# Stepwise mutation of a minibinder against a Xanthomonas cassavae Arm DNA-binding domain-containing protein

The starting design was a three-helix, 75-residue minibinder that sat against the last helix of the target sequence, taken from an Arm DNA-binding domain-containing protein of Xanthomonas cassavae.

Target sequence: MGLITDAKARSLSPGGQAVPHGVITGLTLHPSPSQKGQGKWVLRYVSPATGKRRNAGLGAYPEVGIALAGKLAREMREQIAGGQDPLEVKAADHAKPKTPTFQEAAELLHAELRKL

Starting binder sequence: SRRERERREFLEALRELSRLLKRIGRMVSSKEALENIRILRKVMRNFKRESRKDPDFDFKAKKNNVMRVIRILTQ

Predicted structure:
């Protein structure tokens, strides 16, 4: 099975089966439960610290595209090979802003409008 | 039909929000404001695409979500 294409990723049914990236072992695209053409990249791995299977989120498709998801997953696999659990690193970055929802983006935009 | 009427109302709400965002886009210059406009437009495009492809698409619920955003932006 080769690398997933954008055509395939966009065609996935909302809430449907996750599909493999095709090149990076353990990397899958989980379709959005409600929005066709969107999904979440997840890398399944074994924690070098605990020995337990973990799942690390790498971001949303299409904002994180197929090539970038592969690069991020490869970098994460390098961390794992070096003895680091990526979820410990990701927890340290947890304070970074998340992409706002539909309503949140409107609230933020309204706050900018009030400054005018 | 009821579904056809609800579809029309949903699409009208999207057009209203699109016009509002166009007016707002001429008023704002900050990078943050422009990015939030892009996020809103992306979600609107996804709603429209879903509405054409999903036979269970809830036009009334999505219209209500769009109208809530319009209220937020016009307060």
């Amino acid at each position: 099975m080769g690398l997933i294409t954008d055509a395939k990723a966009r065609s996935l049914s909302p809430g449907g089966q996750a599909v493999p990236h095709g090149v990076i072992t353990g990397l899958t695209l989980h379709p959005s439960p409600s929005q066709k053409g969107q999904g979440k990249w997840v890398l399944r791995y074994v924690s070098p610290a605990t020995g337990k299977r973990r799942n690390a989120g790498l971001g949303a498709y299409p904002e994180v595209g197929i090539a970038l998801a592969g690069k991020l997953a490869r970098e994460m696999r390098e961390q794992i090979a070096g003895g680091q659990d990526p979820l410990e690193v990701k927890a340290a970055d947890h304070a970074k802003p998340k992409t706002p929802t539909f309503q949140e983006a409107a609230e933020l935009l309204h706050a900018e409008l009030r400054k005018l | 039909s009821r579904r056809e009427r609800e579809r029309r109302e949903f699409l009208e709400a999207l057009r209203e929000l699109s016009r509002l965002l166009k007016r707002i886009g001429r008023m704002v210059s900050s990078k943050e404001a422009l990015e939030n406009i892009r996020i809103l437009r992306k979600v609107m495009r996804n709603f429209k695409r879903e509405s054409r492809k999903d036979p269970d698409f809830d036009f009334k619920a999505k219209k209500n979500n769009v109208m809530r955003v319009i209220r937020i932006l016009t307060q």

Binder residues Leu17, Leu40, Val43, Met44, Phe47, Val66 and Val69 surrounded target Phe102. Further along, binder Ile24, Ile37 and Leu73 met target Leu109, and binder Ser30 hydrogen-bonded to target Glu112. All structures and binding effects described here were computational predictions, not measurements.

Each variant was built on the best design so far, the current lead, and compared with it. Mutations always refer to the binder.

## 1. p.Ile37Ala + p.Lys42His

In binder helix 2, Ile37 rested against target Leu109, while Lys42 had no lasting target contact. The predicted binding outcome, relative to the starting design, was a loss, and the pair was dropped. Ala37 only grazed target Leu109, and His42 remained free. Poorer hydrophobic packing at position 37 was the likeliest cause, although neither mutation was tested alone.

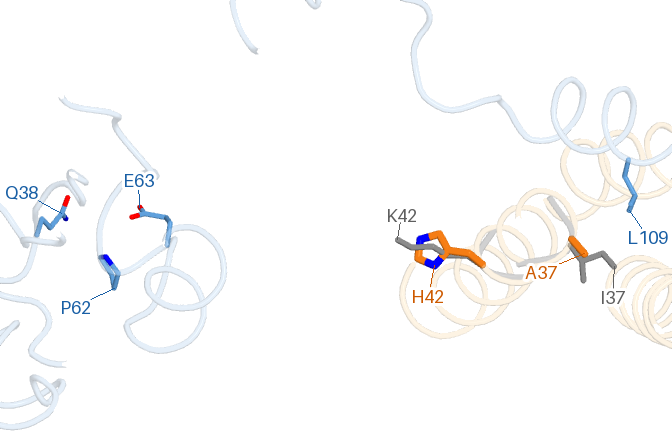
Close-up of p.Ile37Ala + p.Lys42His with target Gln38, Pro62, Glu63 and Leu109, showing old side chains in gray, new ones in orange and target residues in blue. Only one of the repeated predictions is pictured each time, with dashes for its possible hydrogen bonds; some don't hold up in repeat predictions, and the text doesn't count them.

## 2. p.Ser29Glu

Ser29, in the loop between binder helices 1 and 2, made no persistent contact with the target. Binding was modelled for this variant, and the result was a gain, making it the current lead. Glu29 did not engage the target either, so the contacts did not explain the improvement.

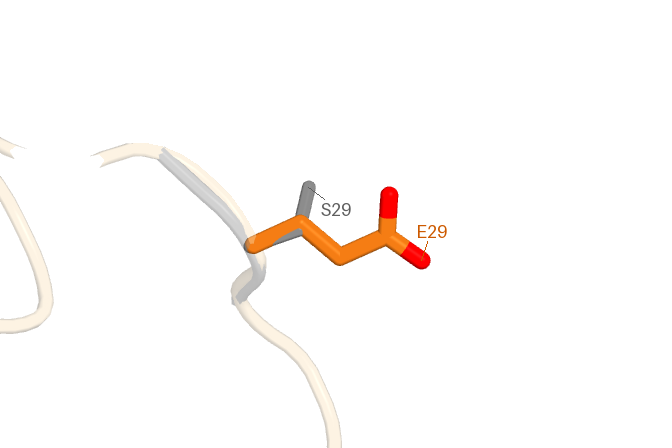
Close-up of p.Ser29Glu, with the old binder laid onto the new pose and no target residue near enough to draw.

## 3. p.Lys62Asn

In the current lead, Lys62 of helix 3 lay against Val46 in a target strand and hydrogen-bonded to its backbone. The predicted affinity with asparagine trailed that of the current lead by a wide margin, so lysine stayed. Asn62 bonded to the backbone of target Gly51 instead, and binder Asn46 lost its hold on target Thr50 and Gly51. The shorter side chain probably could not reach the original partner, shifting the neighboring contacts.

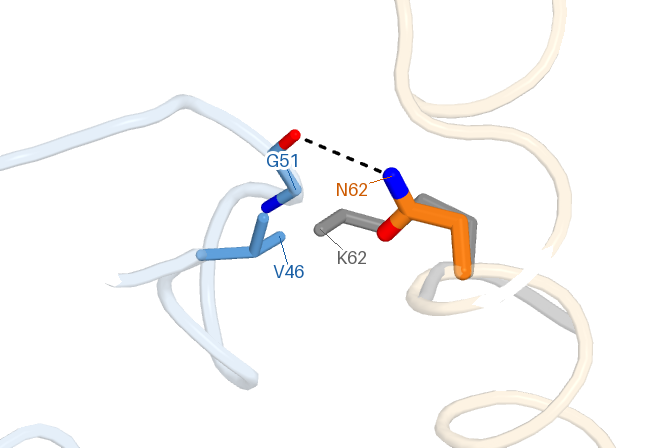
Close-up of p.Lys62Asn with target Val46 and Gly51, the old binder laid onto the new pose.

## 4. p.Phe47His + p.Phe57Trp + p.Gln75Met

Binder Phe47, in helix 2, touched target Val46, Pro48, Gly51 and Phe102. The binder's loop residue Phe57 also met target Val46, and its terminal Gln75 made a backbone hydrogen bond to target His110. These mutations seemed strongly unfavorable to predicted binding and were discarded. The variant could not be placed reliably on the target. A polar histidine in the hydrophobic surroundings of position 47 was one plausible cause.

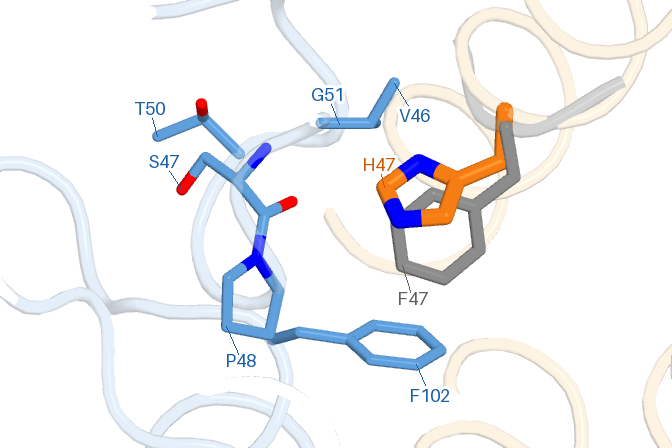
Close-up of p.Phe47His, laid onto the earlier pose, with target Val46, Pro48, Gly51 and Phe102.

## 5. p.Leu21Asp + p.Ile24Glu

In binder helix 1, Leu21 brushed target Leu109, and Ile24 lay against target Leu109 and Leu113. Checked in silico, the pair looked like a severe downgrade and was rejected. No dependable binding mode emerged. Carboxylates are costly to bury beside leucines and may also have disturbed the binder's own helical packing.

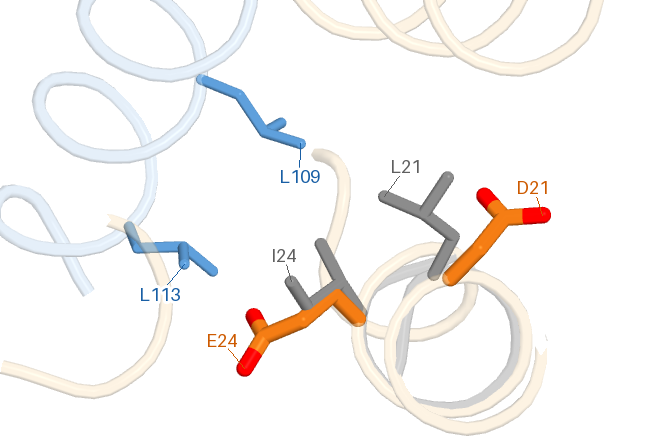
Close-up of p.Leu21Asp + p.Ile24Glu, laid onto the earlier pose, with target Leu109 and Leu113.

## 6. p.Leu34Lys + p.Asn36Ser + p.Lys62Tyr

In binder helix 2, Leu34 had no regular target partner and Asn36 touched target Ala105 and Leu108; binder Lys62 held target Val46. Against the current lead, the computed binding outcome was a gain, and all three mutations were carried forward.

Tyr62 kept the hydrogen bond to the backbone of target Val46 and packed against both that residue and target Ile80. Binder Ser36 met target Leu109, while Lys34 stayed free. Tyrosine may have suited the site by combining reach, a hydrophobic ring and a polar tip, but its contribution was not isolated.

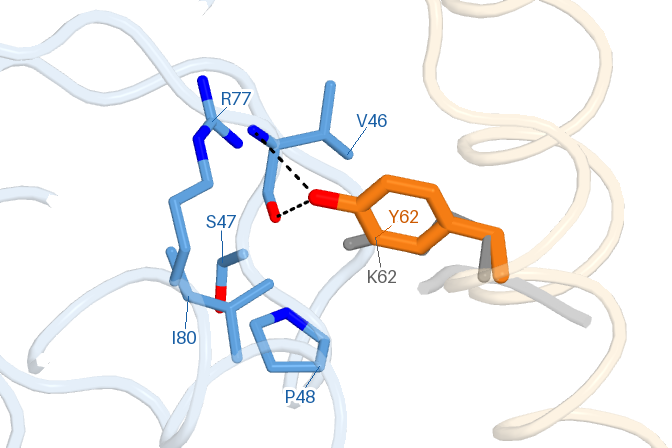
Close-up of p.Lys62Tyr with target Val46, Pro48, Arg77 and Ile80.

## 7. p.Leu40Phe + p.Phe57Val + p.Ile72Leu

Leu40, in binder helix 2, fitted against target Phe102, Ala105 and Ala106. Binder Phe57 covered target Val46, and Ile72 in binder helix 3 met target Gln103, Ala106 and Glu107. Modelling of target binding showed a large loss, and the current lead stood. No trustworthy complex was obtained. Crowding by the ring at position 40 was possible, as was lost packing at 57.

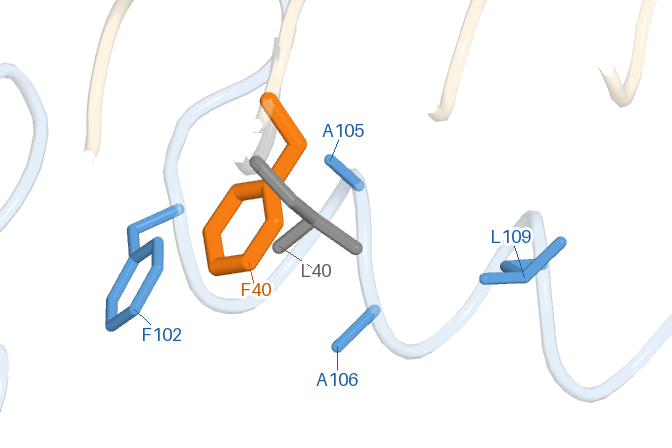
Close-up of p.Leu40Phe, laid onto the earlier pose, with target Phe102, Ala105, Ala106 and Leu109.

## 8. p.Phe47Trp

Binder Phe47 bridged target Phe102 and the target's strand and turn at Val46, Pro48 and Gly51. The modelled affinity conferred by tryptophan fell far below that of the current lead, and phenylalanine was retained. Trp47 hydrogen-bonded to the backbone of target Ser47 but left target Val46. Binder Tyr62 and Asn65 lost target Ile80, and binder Val66 lost target Phe102, suggesting that the larger ring displaced helix 3.

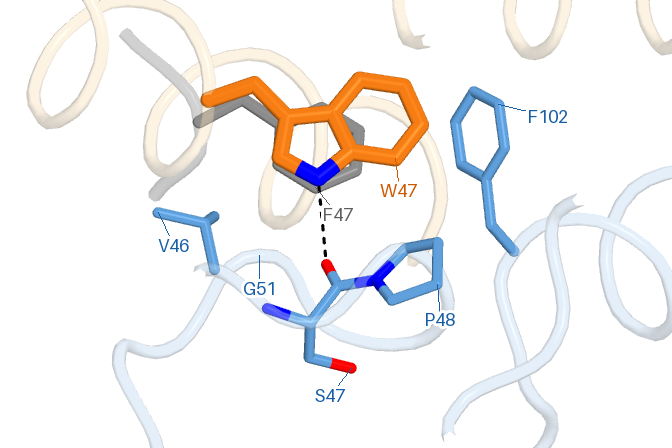
Close-up of p.Phe47Trp with target Val46, Ser47, Pro48, Gly51 and Phe102.

## 9. p.Arg41Lys + p.Ala61Val

Arg41 in binder helix 2 had no stable target contact, and Ala61 in helix 3 touched target Ala81. Placed in the current lead, the pair appeared favorable to predicted binding and was adopted. Val61 reached target Ile80 as well as Ala81, whereas Lys41 remained unengaged. Fuller hydrophobic coverage of this target helix was the likely benefit, though the two mutations were not separated.

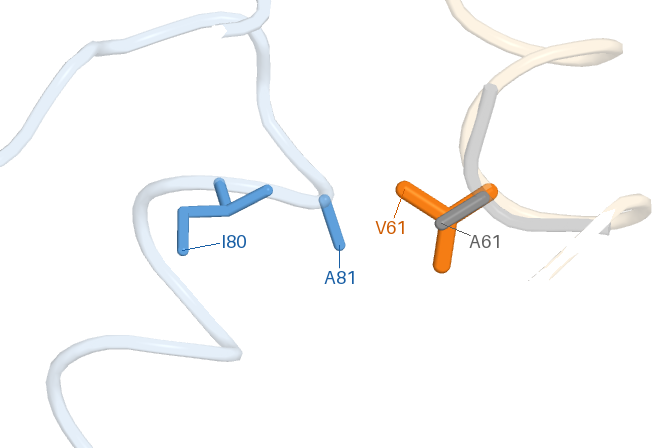
Close-up of p.Ala61Val with target Ile80 and Ala81.

## 10. p.Ser30Ala + p.Asn65Met

The binder's loop residue Ser30 hydrogen-bonded to target Glu112, and Asn65 in its helix 3 to the backbone of target Ile80. On computational inspection, this looked like a downgrade in binding and was not kept. Ala30 scarcely reached target Glu112. Met65 lay against target Pro48, Ile80 and Ala81, while binder Tyr62 lost target Ile80. Either the missing serine hydroxyl or the added bulk at 65 could have been responsible.

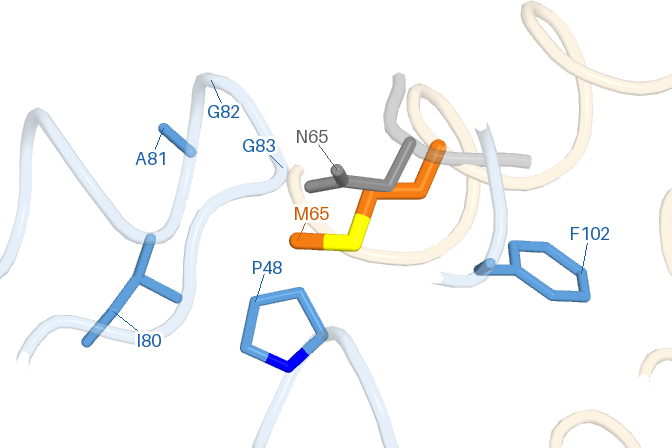
Close-up of p.Asn65Met with target Pro48, Ile80, Ala81 and Phe102.

## 11. p.Phe47Val

The ring of binder Phe47 spanned target Val46, Pro48, Gly51 and Phe102. With the current lead as the reference, the predicted binding outcome for valine was a loss, and it was set aside. Val47 reached only target Gly51. Hydrophobicity alone was apparently insufficient without the size to join the target's strand to its last helix.

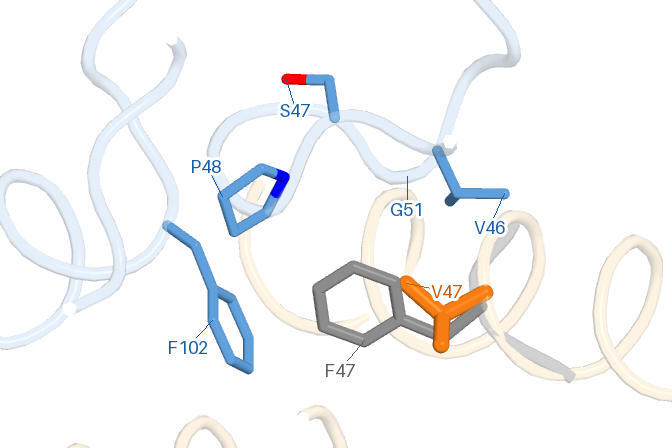
Close-up of p.Phe47Val with target Val46, Pro48, Gly51 and Phe102.

## 12. p.Val43Arg + p.Tyr62Phe + p.Asn65Leu

Val43 in binder helix 2 touched target Thr50 and Phe102, while binder Tyr62 and Asn65 bonded to the target backbone at Val46 and Ile80, respectively. When binding was computed, the result was a loss, leaving the current lead unchanged.

Arg43 added hydrogen bonds to the target backbone at Ala49 and Pro100. Binder Phe62 and Leu65 both packed against target Pro48, but neither side chain could hydrogen-bond. Removal of the tyrosine hydroxyl may have mattered, as may the charge beside target Phe102 or the leucine at 65.

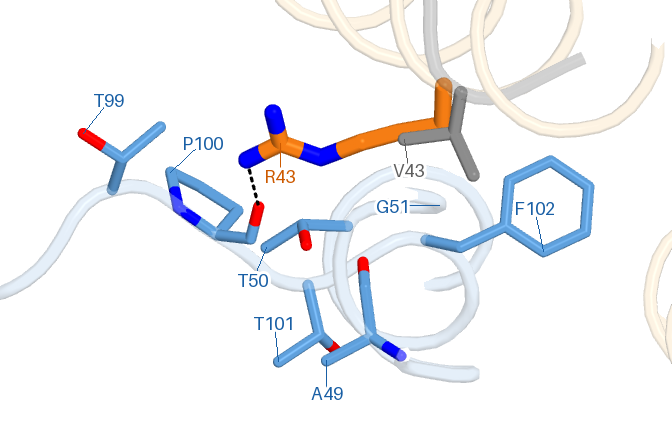
Close-up of p.Val43Arg with target Ala49, Thr50, Pro100 and Phe102.

## 13. p.Leu40Met + p.Asn65Gly

Binder Leu40 sat against target Phe102, Ala105 and Ala106, and binder Asn65 bonded to the backbone of target Ile80. The expected affinity roughly equaled that of the current lead, which was retained. Met40 preserved the leucine's contacts, probably because its flexible chain could fill the same space. Gly65 only skimmed target Phe102, and binder Tyr62 lost target Ile80. Unless the mutations offset each other, neither that packing nor the asparagine's bond was essential.

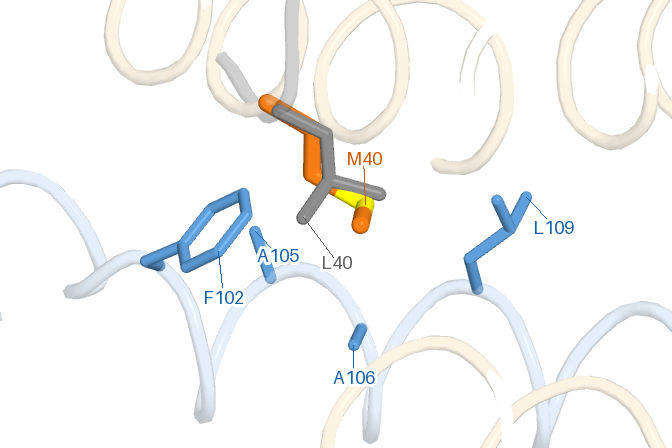
Close-up of p.Leu40Met with target Phe102, Ala105, Ala106 and Leu109.

## 14. p.Val43Lys + p.Asn46Asp + p.Asp56Asn

Binder Val43 contacted target Thr50 and Phe102. Asn46, also in binder helix 2, bonded to the backbone of target Thr50 and touched Gly51, and the binder's loop residue Asp56 met target Thr25. In the model, the combination seemed highly unfavorable to binding and was dropped.

Lys43 lay against target Thr101 and Phe102, binder Asp46 and Asn56 disengaged, and binder Phe47 lost target Val46 and Gly51. Unlike asparagine, aspartate cannot donate a side-chain hydrogen bond, which may have helped release the target's turn, although no mutation was isolated.

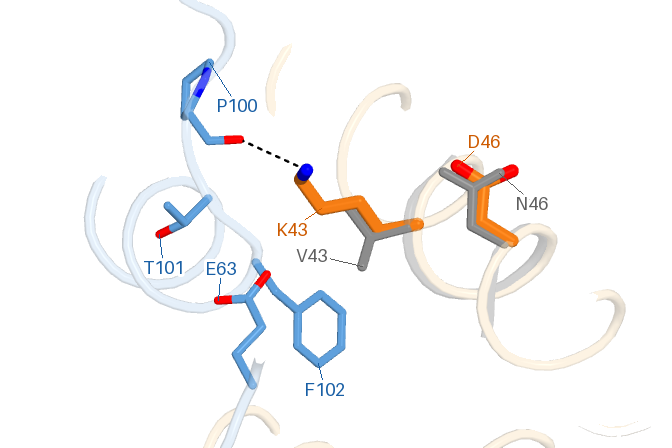
Close-up of p.Val43Lys + p.Asn46Asp with target Glu63, Pro100, Thr101 and Phe102, the old binder laid onto the new pose.

## 15. p.Arg68Tyr + p.Ile72Val + p.Leu73Ile

In binder helix 3, Arg68 bonded to the backbone of target Ala81, while Ile72 and Leu73 lined the target helix between Gln103 and His110. Checked in silico, the set looked like a wash for binding and was not adopted. Tyr68 moved to target Gln103. Binder Val72 and Ile73 both kept target Ala106 and made backbone hydrogen bonds to target His110. This end of the interface apparently tolerated similar aliphatic side chains.

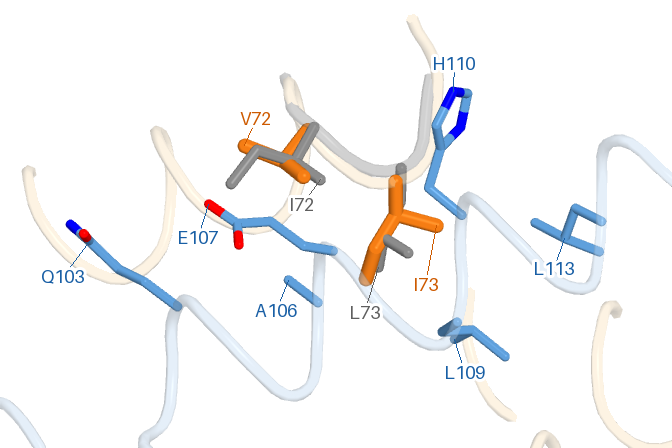
Close-up of p.Ile72Val + p.Leu73Ile with target Ala106, Glu107, Leu109 and His110.

## 16. p.Asn46Tyr

Binder Asn46 held the target's turn through the Thr50 backbone and Gly51. The predicted binding outcome was a large loss relative to the current lead, so asparagine stayed. Tyr46 bonded to the backbone of target Val46 and reached target Pro48 and Ile80. Meanwhile, binder Val43 lost target Thr50, and binder Phe47 lost target Val46 and Gly51. The bulky ring probably gained its contacts by unseating its neighbors.

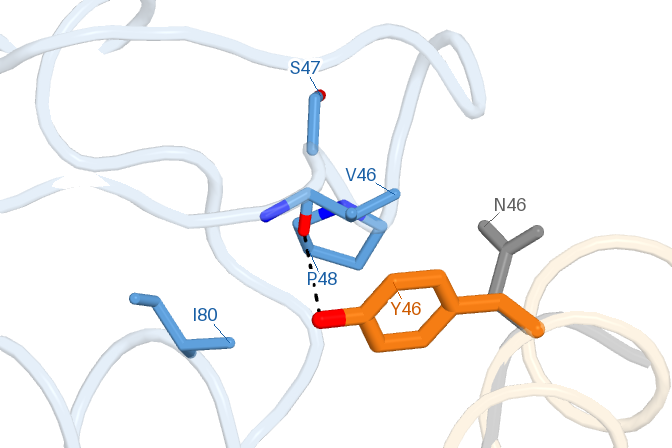
Close-up of p.Asn46Tyr with target Val46, Ser47, Pro48 and Ile80, the old binder laid onto the new pose.

## 17. p.Arg8Lys

Arg8, early in binder helix 1, had no sustained target contact. Binding was modelled, and the result was approximate parity with the current lead, which stayed in place. Lys8 was likewise unengaged, and an exchange that preserved charge away from the target presumably altered little.

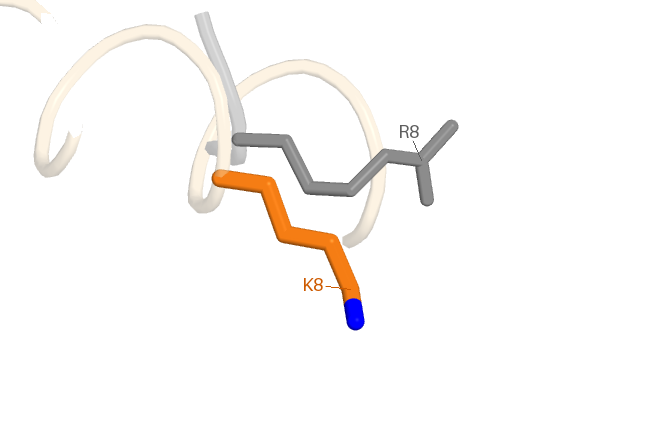
Close-up of p.Arg8Lys, with no target residue near enough to draw.

## 18. p.Leu21Met + p.Phe47Ala + p.Glu50Lys

Binder Leu21 lightly touched target Leu109, binder Phe47 linked the target's strand and turn to Phe102, and Glu50 in binder helix 2 leaned on target Val46. The predicted affinity lagged far behind that of the current lead, and the variant was rejected. Its placement on the target was uncertain. Loss of the ring at 47 was a likely contributor, given the valine result, but the charge reversal and the methionine could not be excluded.

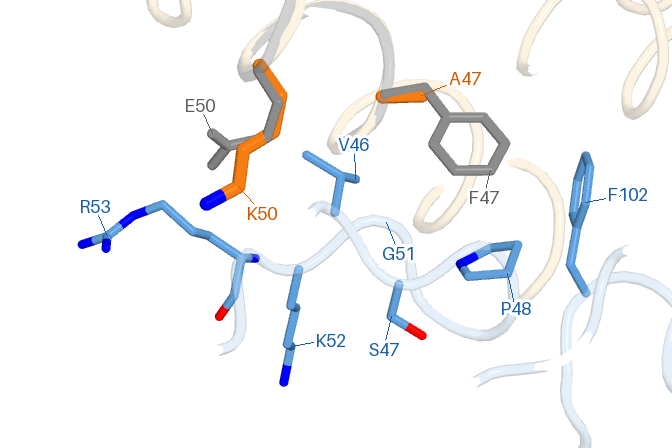
Close-up of p.Phe47Ala + p.Glu50Lys, laid onto the earlier pose, with target Val46, Pro48, Lys52, Arg53 and Phe102.

## Final design and target preferences

The best design was variant 9, which carried p.Ser29Glu + p.Leu34Lys + p.Asn36Ser + p.Arg41Lys + p.Ala61Val + p.Lys62Tyr. It was predicted to bind far better than the starting design, with a confidently modelled interface.

Final binder sequence: SRRERERREFLEALRELSRLLKRIGRMVESKEAKESIRILKKVMRNFKRESRKDPDFDFKVYKNNVMRVIRILTQ

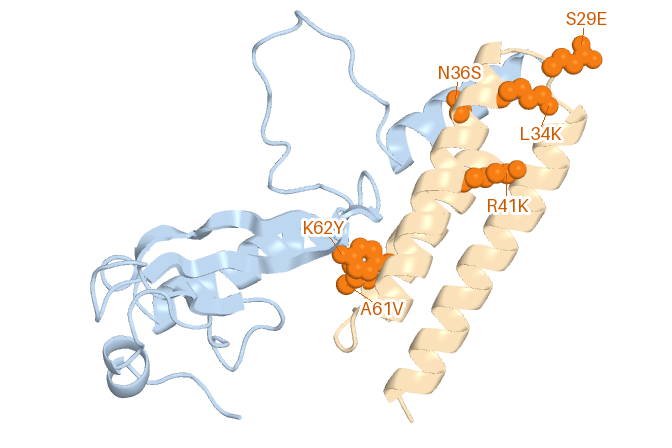
The whole final complex, with the target in pale blue, the binder in pale orange and side chains that differ from the start as orange spheres.

The predictions favored a hydrophobic cradle for the target helix bearing Phe102, Ala106 and Leu109, built from aliphatic side chains at binder positions 24, 37, 40, 43, 72 and 73. Methionine at 40 and conservative exchanges at 72 and 73 were tolerated. Binder position 47, which joined this cradle to the target's strand and turn, preferred phenylalanine to both tryptophan and valine.

Beside that core, the predictions favored side chains able to hydrogen-bond to the target backbone: a compact asparagine at binder position 46 and a long residue, tyrosine in the best design, at 62. Binder Val61 accompanied a gain and covered target Ile80, while binder Glu29 helped for no evident reason.

The models disfavored a bulky ring at binder position 46 and a short side chain at 62. On the weaker evidence of combined mutations, they also argued against acids at 21 and 24, alanine at 37, phenylalanine at 40, positive charge at 43 and larger hydrophobic residues at 65.